# Reading the interface of a minibinder for a MarR family regulator

A tryptophan on one of the target's helices offers a broad aromatic surface among methionines, leucines and several acidic side chains. The target is a MarR family transcriptional regulatory protein from Phyllobacteriaceae, and its partner is a 94-residue minibinder.

Target sequence: MSHSEYEGRARLGQRIQNVSRLWRRAANQRLDDYGVSHATAAPLLALWRMGGEARQGVVAEMAGLEGPSMVRLVDVLLAEGLVTRREDPSDRRAKILQLTARGEARMERIMAVLDDLREELLAGIEESELARASAVLEQLEATLEHI

Starting binder: MSFYFPLIESKLSEEEKKELEEFLEELEKDLEELYEKYKKDEEERSKKTIELRKKKREEFKKLLGKFGKFSEKTIQDAFFGYYANIYIKVIKKQ

At the start, binder R53 on helix 2 and F80, Y83, A84 and Y87 on helix 3 surround this tryptophan, target W48. All structures here are computed, and each substitution's effect is inferred from the modelled interface rather than measured. Each variant is compared with the reference, the best design so far.

## S13→T

Q: What happens when a serine in a binder loop gains a methyl group?

A: Predicted affinity is essentially unchanged, and S13 stays. Neither serine nor threonine holds a steady contact with the target, so the methyl group appears to have little to act on.

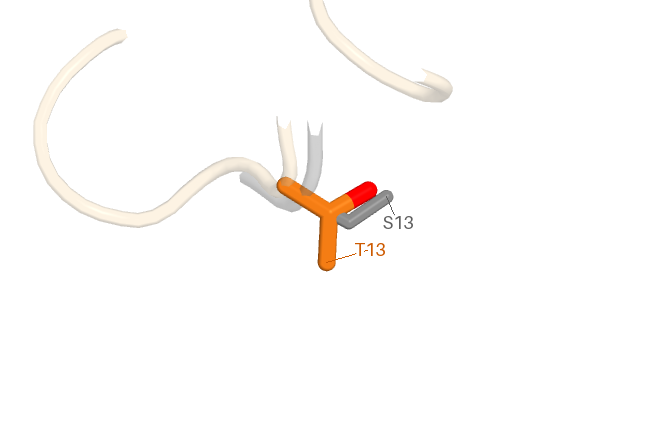
S13→T, with the old binder laid onto the new pose, the old side chain gray and the new one orange; target residues, blue in close-ups, are too distant to appear. Here and below, any dashes link polar atoms that lie close in one sampled model; a bond that most other predictions lack is treated as absent in the text.

## L27→V

Q: How does the binder respond to a shorter hydrophobic side chain in helix 1?

A: L27→V is predicted to strengthen binding, and this variant becomes the reference. Position 27 makes no lasting target contact in either form. Elsewhere, binder F3 meets target A131, while binder E43 leaves target A101 and binder Y87 loses its hydrogen bond to target E108. The helices may settle differently, but the contacts do not explain the gain.

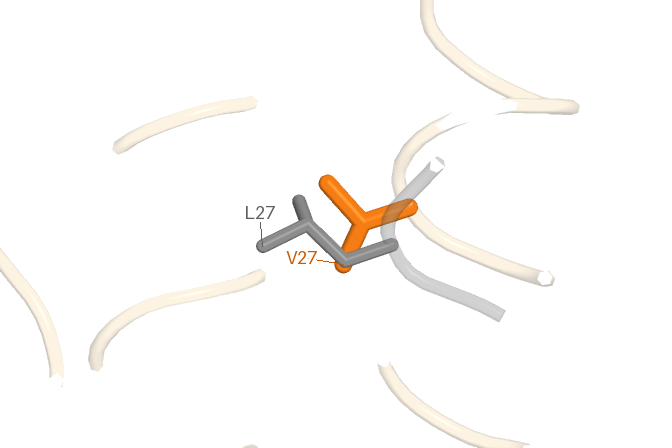
L27→V, with no target residue near enough to be drawn.

## S46→G + I88→V

Q: What comes of trimming two interface side chains, in binder helices 2 and 3?

A: Predicted affinity rises, and both substitutions are carried forward. Binder S46 hydrogen-bonds to the backbone of target A101 and rests against A101 and E104, whereas glycine only grazes them. Binder V88 keeps the isoleucine's contacts with target M111 and D115. Less bulk may let the helices seat more comfortably, though neither substitution can be credited alone.

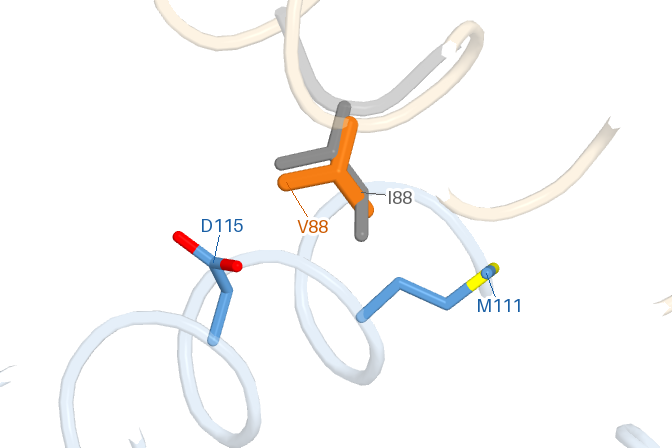
I88→V beside target M111 and D115.

## D77→N

Q: Does it matter if this aspartate in binder helix 3 loses its charge?

A: D77→N leaves predicted affinity about level and is not kept. In the current reference, binder D77 forms a salt bridge with target R49. Asparagine hydrogen-bonds to the same arginine, so the full negative charge seems dispensable.

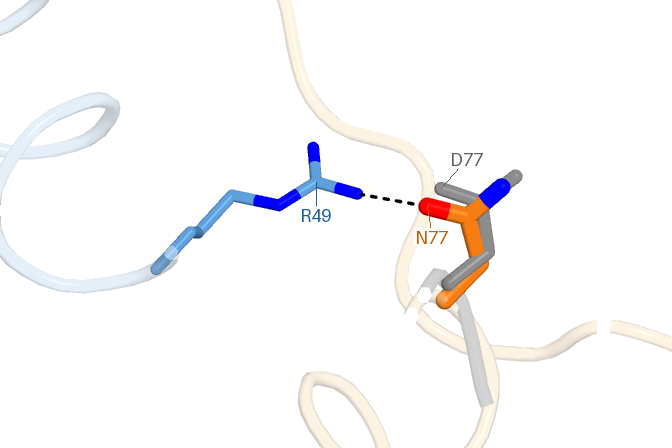
D77→N beside target R49.

## Y83→F

Q: What is the effect of removing a hydroxyl from a binder ring next to target W48?

A: Y83→F is predicted to weaken binding, so the tyrosine remains. Both rings lie against target W48, and that contact does not account for the loss. Farther away, binder M1 and F3 gain contacts, binder P6 and L7 lose interactions with target E138, and binder K92 leaves target A112. The hydroxyl may therefore influence the fit indirectly.

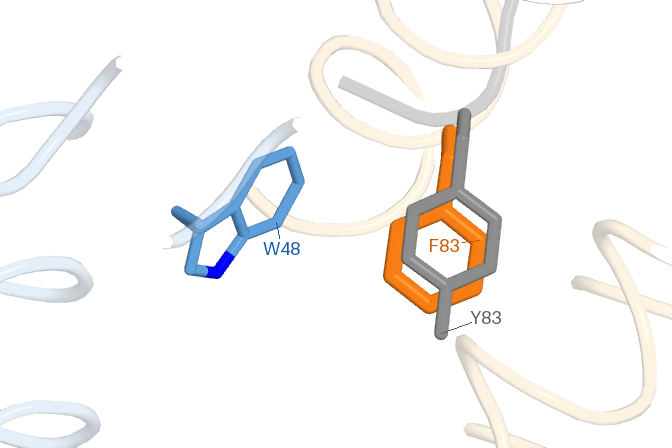
Y83→F beside target W48.

## L7→Y + E25→K

Q: How does an aromatic ring in the binder's N-terminal loop fare alongside a charge reversal in helix 1?

A: Predicted affinity holds steady, and the reference stands. Like leucine, binder Y7 leans on target E138 and makes a backbone hydrogen bond with it, a bond that needs no particular side chain. Binder position 25 has no steady target partner with either charge.

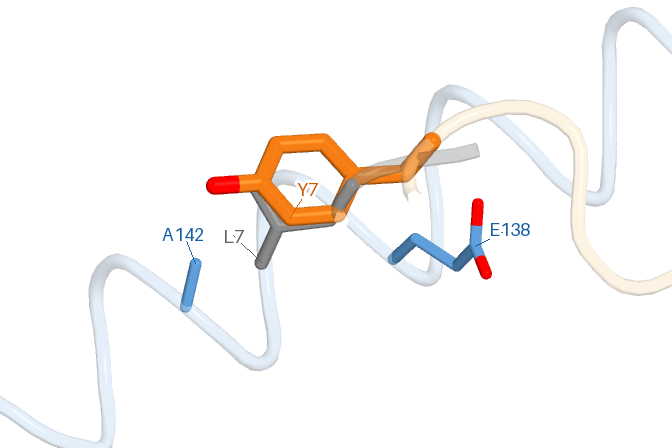
L7→Y with target E138 and A142.

## L7→Y + D77→N

Q: What if the same loop tyrosine comes with a neutral amide in binder helix 3?

A: The pair makes no clear difference to predicted affinity, and neither substitution is retained. Binder Y7 keeps the interactions with target E138 and also reaches Q139. Binder N77 only brushes target R49 and E145, so the salt bridge to R49 again disappears without an evident net cost.

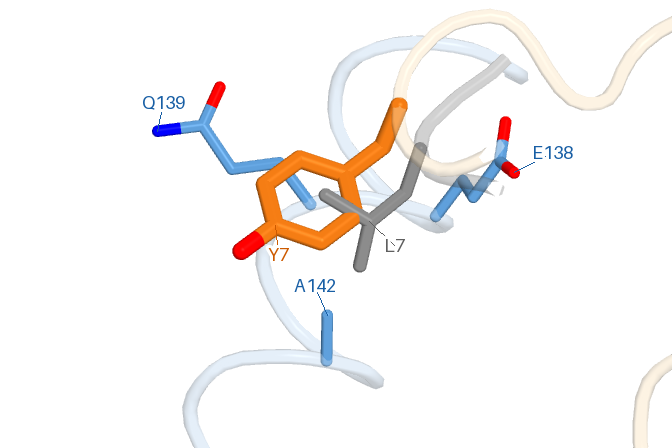
L7→Y with target E138, Q139 and A142.

## Y35→Q + G46→R

Q: What follows when binder helix 1 trades a ring for an amide and helix 2 gains a long, positive side chain?

A: Predicted affinity falls sharply, and the variant is set aside. Binder Y35 lies against target E108 and hydrogen-bonds to it, while glutamine does neither. Binder R46 presses against target A101 and E104, which glycine hardly reaches. The binder also shifts, and its P6 and L7 leave target E138. A lost anchor, crowding by arginine, or both could be responsible.

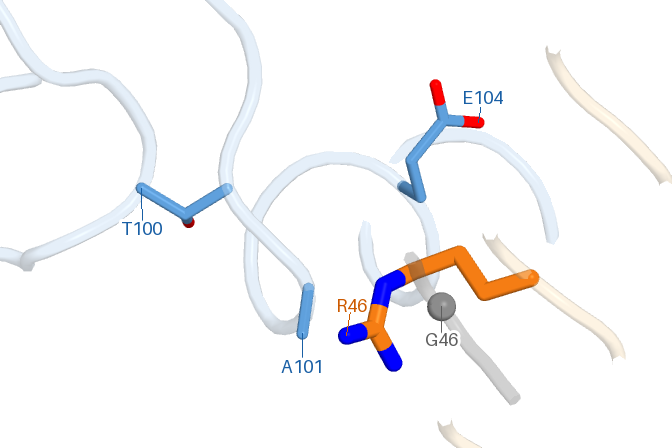
G46→R with target T100, A101 and E104.

## N85→S

Q: Does a smaller polar residue at this point in binder helix 3 make a difference?

A: With N85→S, predicted affinity stays about the same, and asparagine is retained. Although its binder neighbor A84 touches target W48, position 85 has no steady target contact before or after. Adjacent residues in a helix point in different directions, so they can have very different roles.

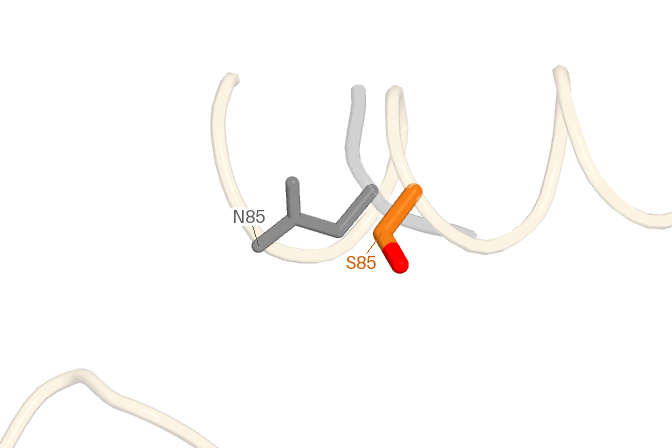
N85→S, with no target residue within drawing distance.

## R53→V + F80→L

Q: How does the interface respond when two binder residues around target W48 become smaller and aliphatic?

A: Together they are predicted to weaken binding greatly, and both are discarded. Binder R53 lies along target W48, hydrogen-bonds to its backbone and forms a salt bridge with target E104. Valine does none of this and merely skims target G51.

Binder F80 covers target L45, W48 and R49, but leucine reaches only R49. Both positions thus let go of the tryptophan, a plausible cause of the large loss, although their shares cannot be separated.

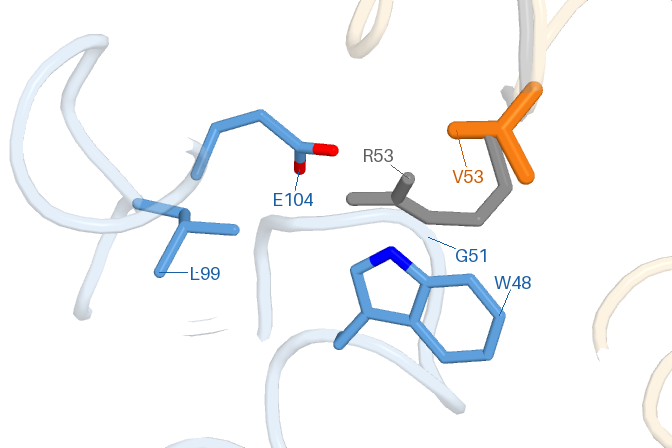
R53→V with target W48, G51, L99 and E104.

## E43→K + F80→W

Q: What does a larger ring in binder helix 3 do when joined by a charge reversal in helix 2?

A: Predicted affinity falls, leaving the reference in place. Binder W80 touches the same target residues as phenylalanine, L45, W48 and R49, while binder K43 keeps only a trace of the glutamate's contact with target A101. Binder D77 also loses its salt bridge to target R49, and binder K92 leaves target A112. The larger ring may disturb the fit without finding new partners, but the lysine could contribute too.

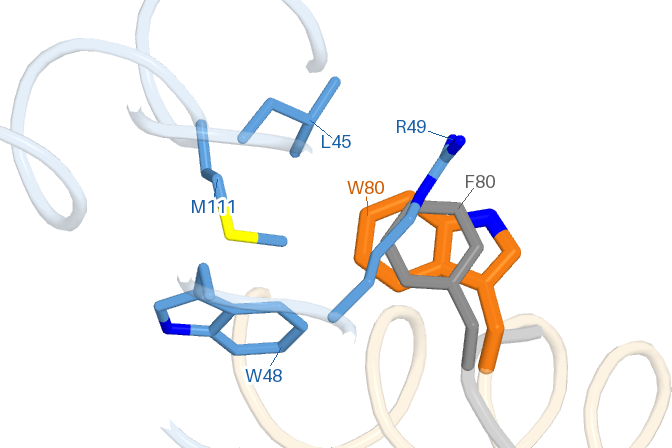
F80→W with target L45, W48, R49 and M111.

## L7→D + R53→Y

Q: What results from an acid in the binder's loop and an aromatic ring in place of the helix 2 arginine?

A: This variant is predicted to weaken binding and is not adopted. Binder D7 puts a negative charge near target E138, replacing the leucine's packing and backbone hydrogen bond. Binder Y53 contacts target R49 and G51 and bonds to the R49 backbone, but gives up target W48 and E104. The pose shifts as well. Charge repulsion and the missing arginine interactions are both reasonable explanations.

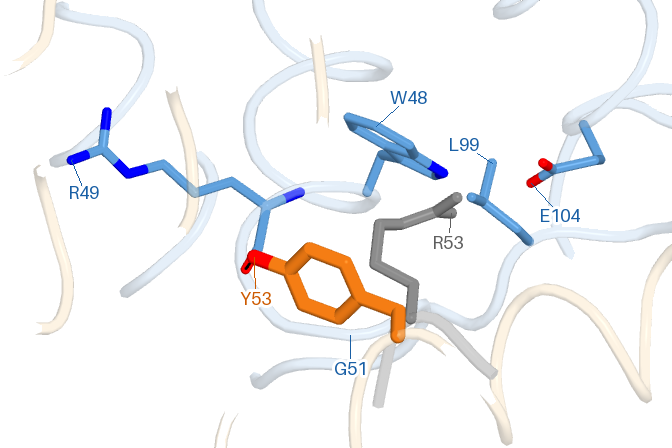
R53→Y with target W48, R49, G51, L99 and E104.

## L7→Y

Q: What does the binder's loop tyrosine do on its own?

A: No clear change in predicted affinity results, so L7 stays. Binder Y7 preserves the interactions with target E138 and adds a contact with A142, while binder D77 loses its salt bridge to target R49. As in the paired variants, tyrosine seems to be tolerated without offering an advantage.

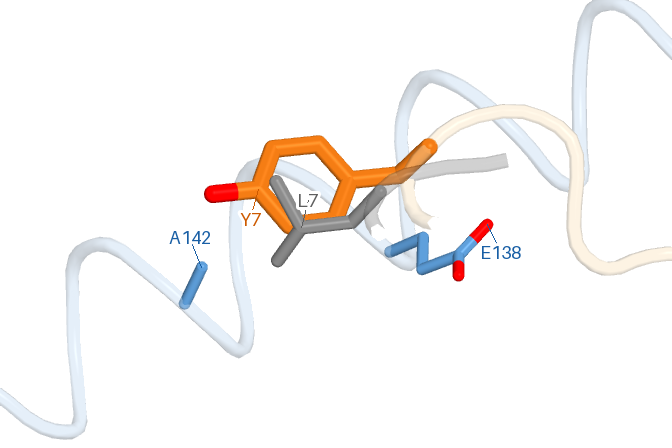
L7→Y beside target E138 and A142.

## Y35→D + D77→R

Q: What happens when binder helix 1 gains a negative charge and helix 3 swaps one for a positive charge?

A: Predicted affinity falls, and neither substitution is kept. Binder D35 loses the tyrosine's packing and hydrogen bond with target E108. Binder R77 forms a salt bridge with target E145 in place of the aspartate's bridge to target R49. Elsewhere, binder R45 pairs with target E108, but binder R53 loses its bond to the target W48 backbone. The new charge pairs apparently fail to make up for what is lost.

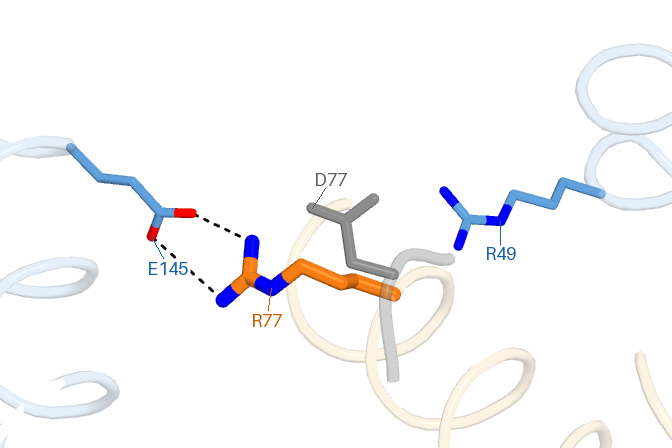
D77→R with target R49 and E145.

## E44→K + R57→I

Q: How does binder helix 2 fare with a charge reversal and a hydrophobic residue facing target M50?

A: The combination is predicted to strengthen binding and becomes the reference. Binder I57 rests against target M50 as arginine does, and a nonpolar side chain may suit methionine better. Binder position 44 has no steady target contact, though lysine could complement the site's acidic character from a distance.

Elsewhere, binder F3 meets target L45, binder R53 reaches target G51, and binder K11 forms a salt bridge with target E145. Binder P6 and L7 lose interactions with target E138. The gain belongs to the pair, since neither substitution is tested alone.

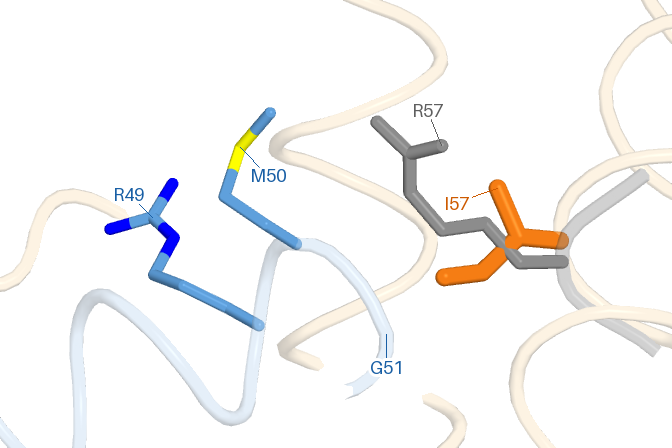
R57→I with target R49, M50 and G51.

## L27→V + E44→K + S46→G + R57→I + I88→V

The best design overall carries these five substitutions. Its predicted affinity is far above that of the starting binder, and its interface is modelled with confidence.

Final binder: MSFYFPLIESKLSEEEKKELEEFLEEVEKDLEELYEKYKKDEEKRGKKTIELRKKKIEEFKKLLGKFGKFSEKTIQDAFFGYYANIYVKVIKKQ

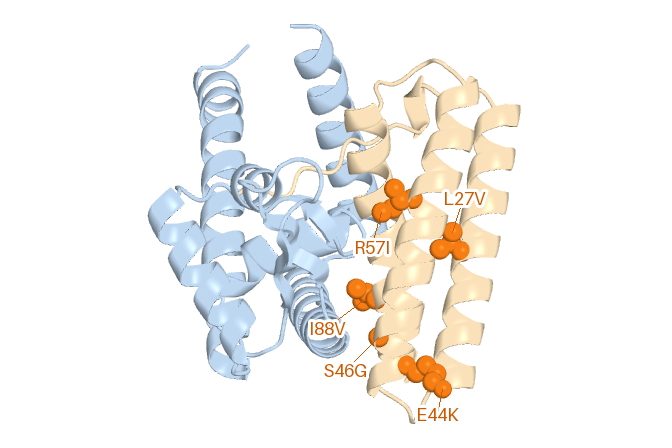
The final complex, with the target pale blue, the binder pale orange and the side chains that differ from the start as orange spheres.

## What this target wants from a binder

The predictions favor enclosing target W48 with binder R53, F80, Y83, A84 and Y87. Arginine seems to suit position 53 because it combines packing and a backbone hydrogen bond at target W48 with a salt bridge to target E104. Tyrosine is preferred to phenylalanine at binder position 83. Phenylalanine at 80 and tyrosine at 35, facing target E108, also appear favored, though the evidence for these and for R53 comes from paired substitutions.

Around that core, the favored binder has glycine at 46, isoleucine at 57 against target M50, and valine at 88 against target M111. Its lysines K11, K54 and K92 pair with target acids, although no variant tests them. Binder positions 13 and 85 tolerate small polar replacements, 7 accepts tyrosine, and 77 accepts asparagine.

The predictions argue against giving up contact with target W48 or replacing binder Y35 with a smaller polar residue. More tentatively, they disfavor a bulky residue at binder position 46, a larger ring at 80, and an acid at 7 next to target E138.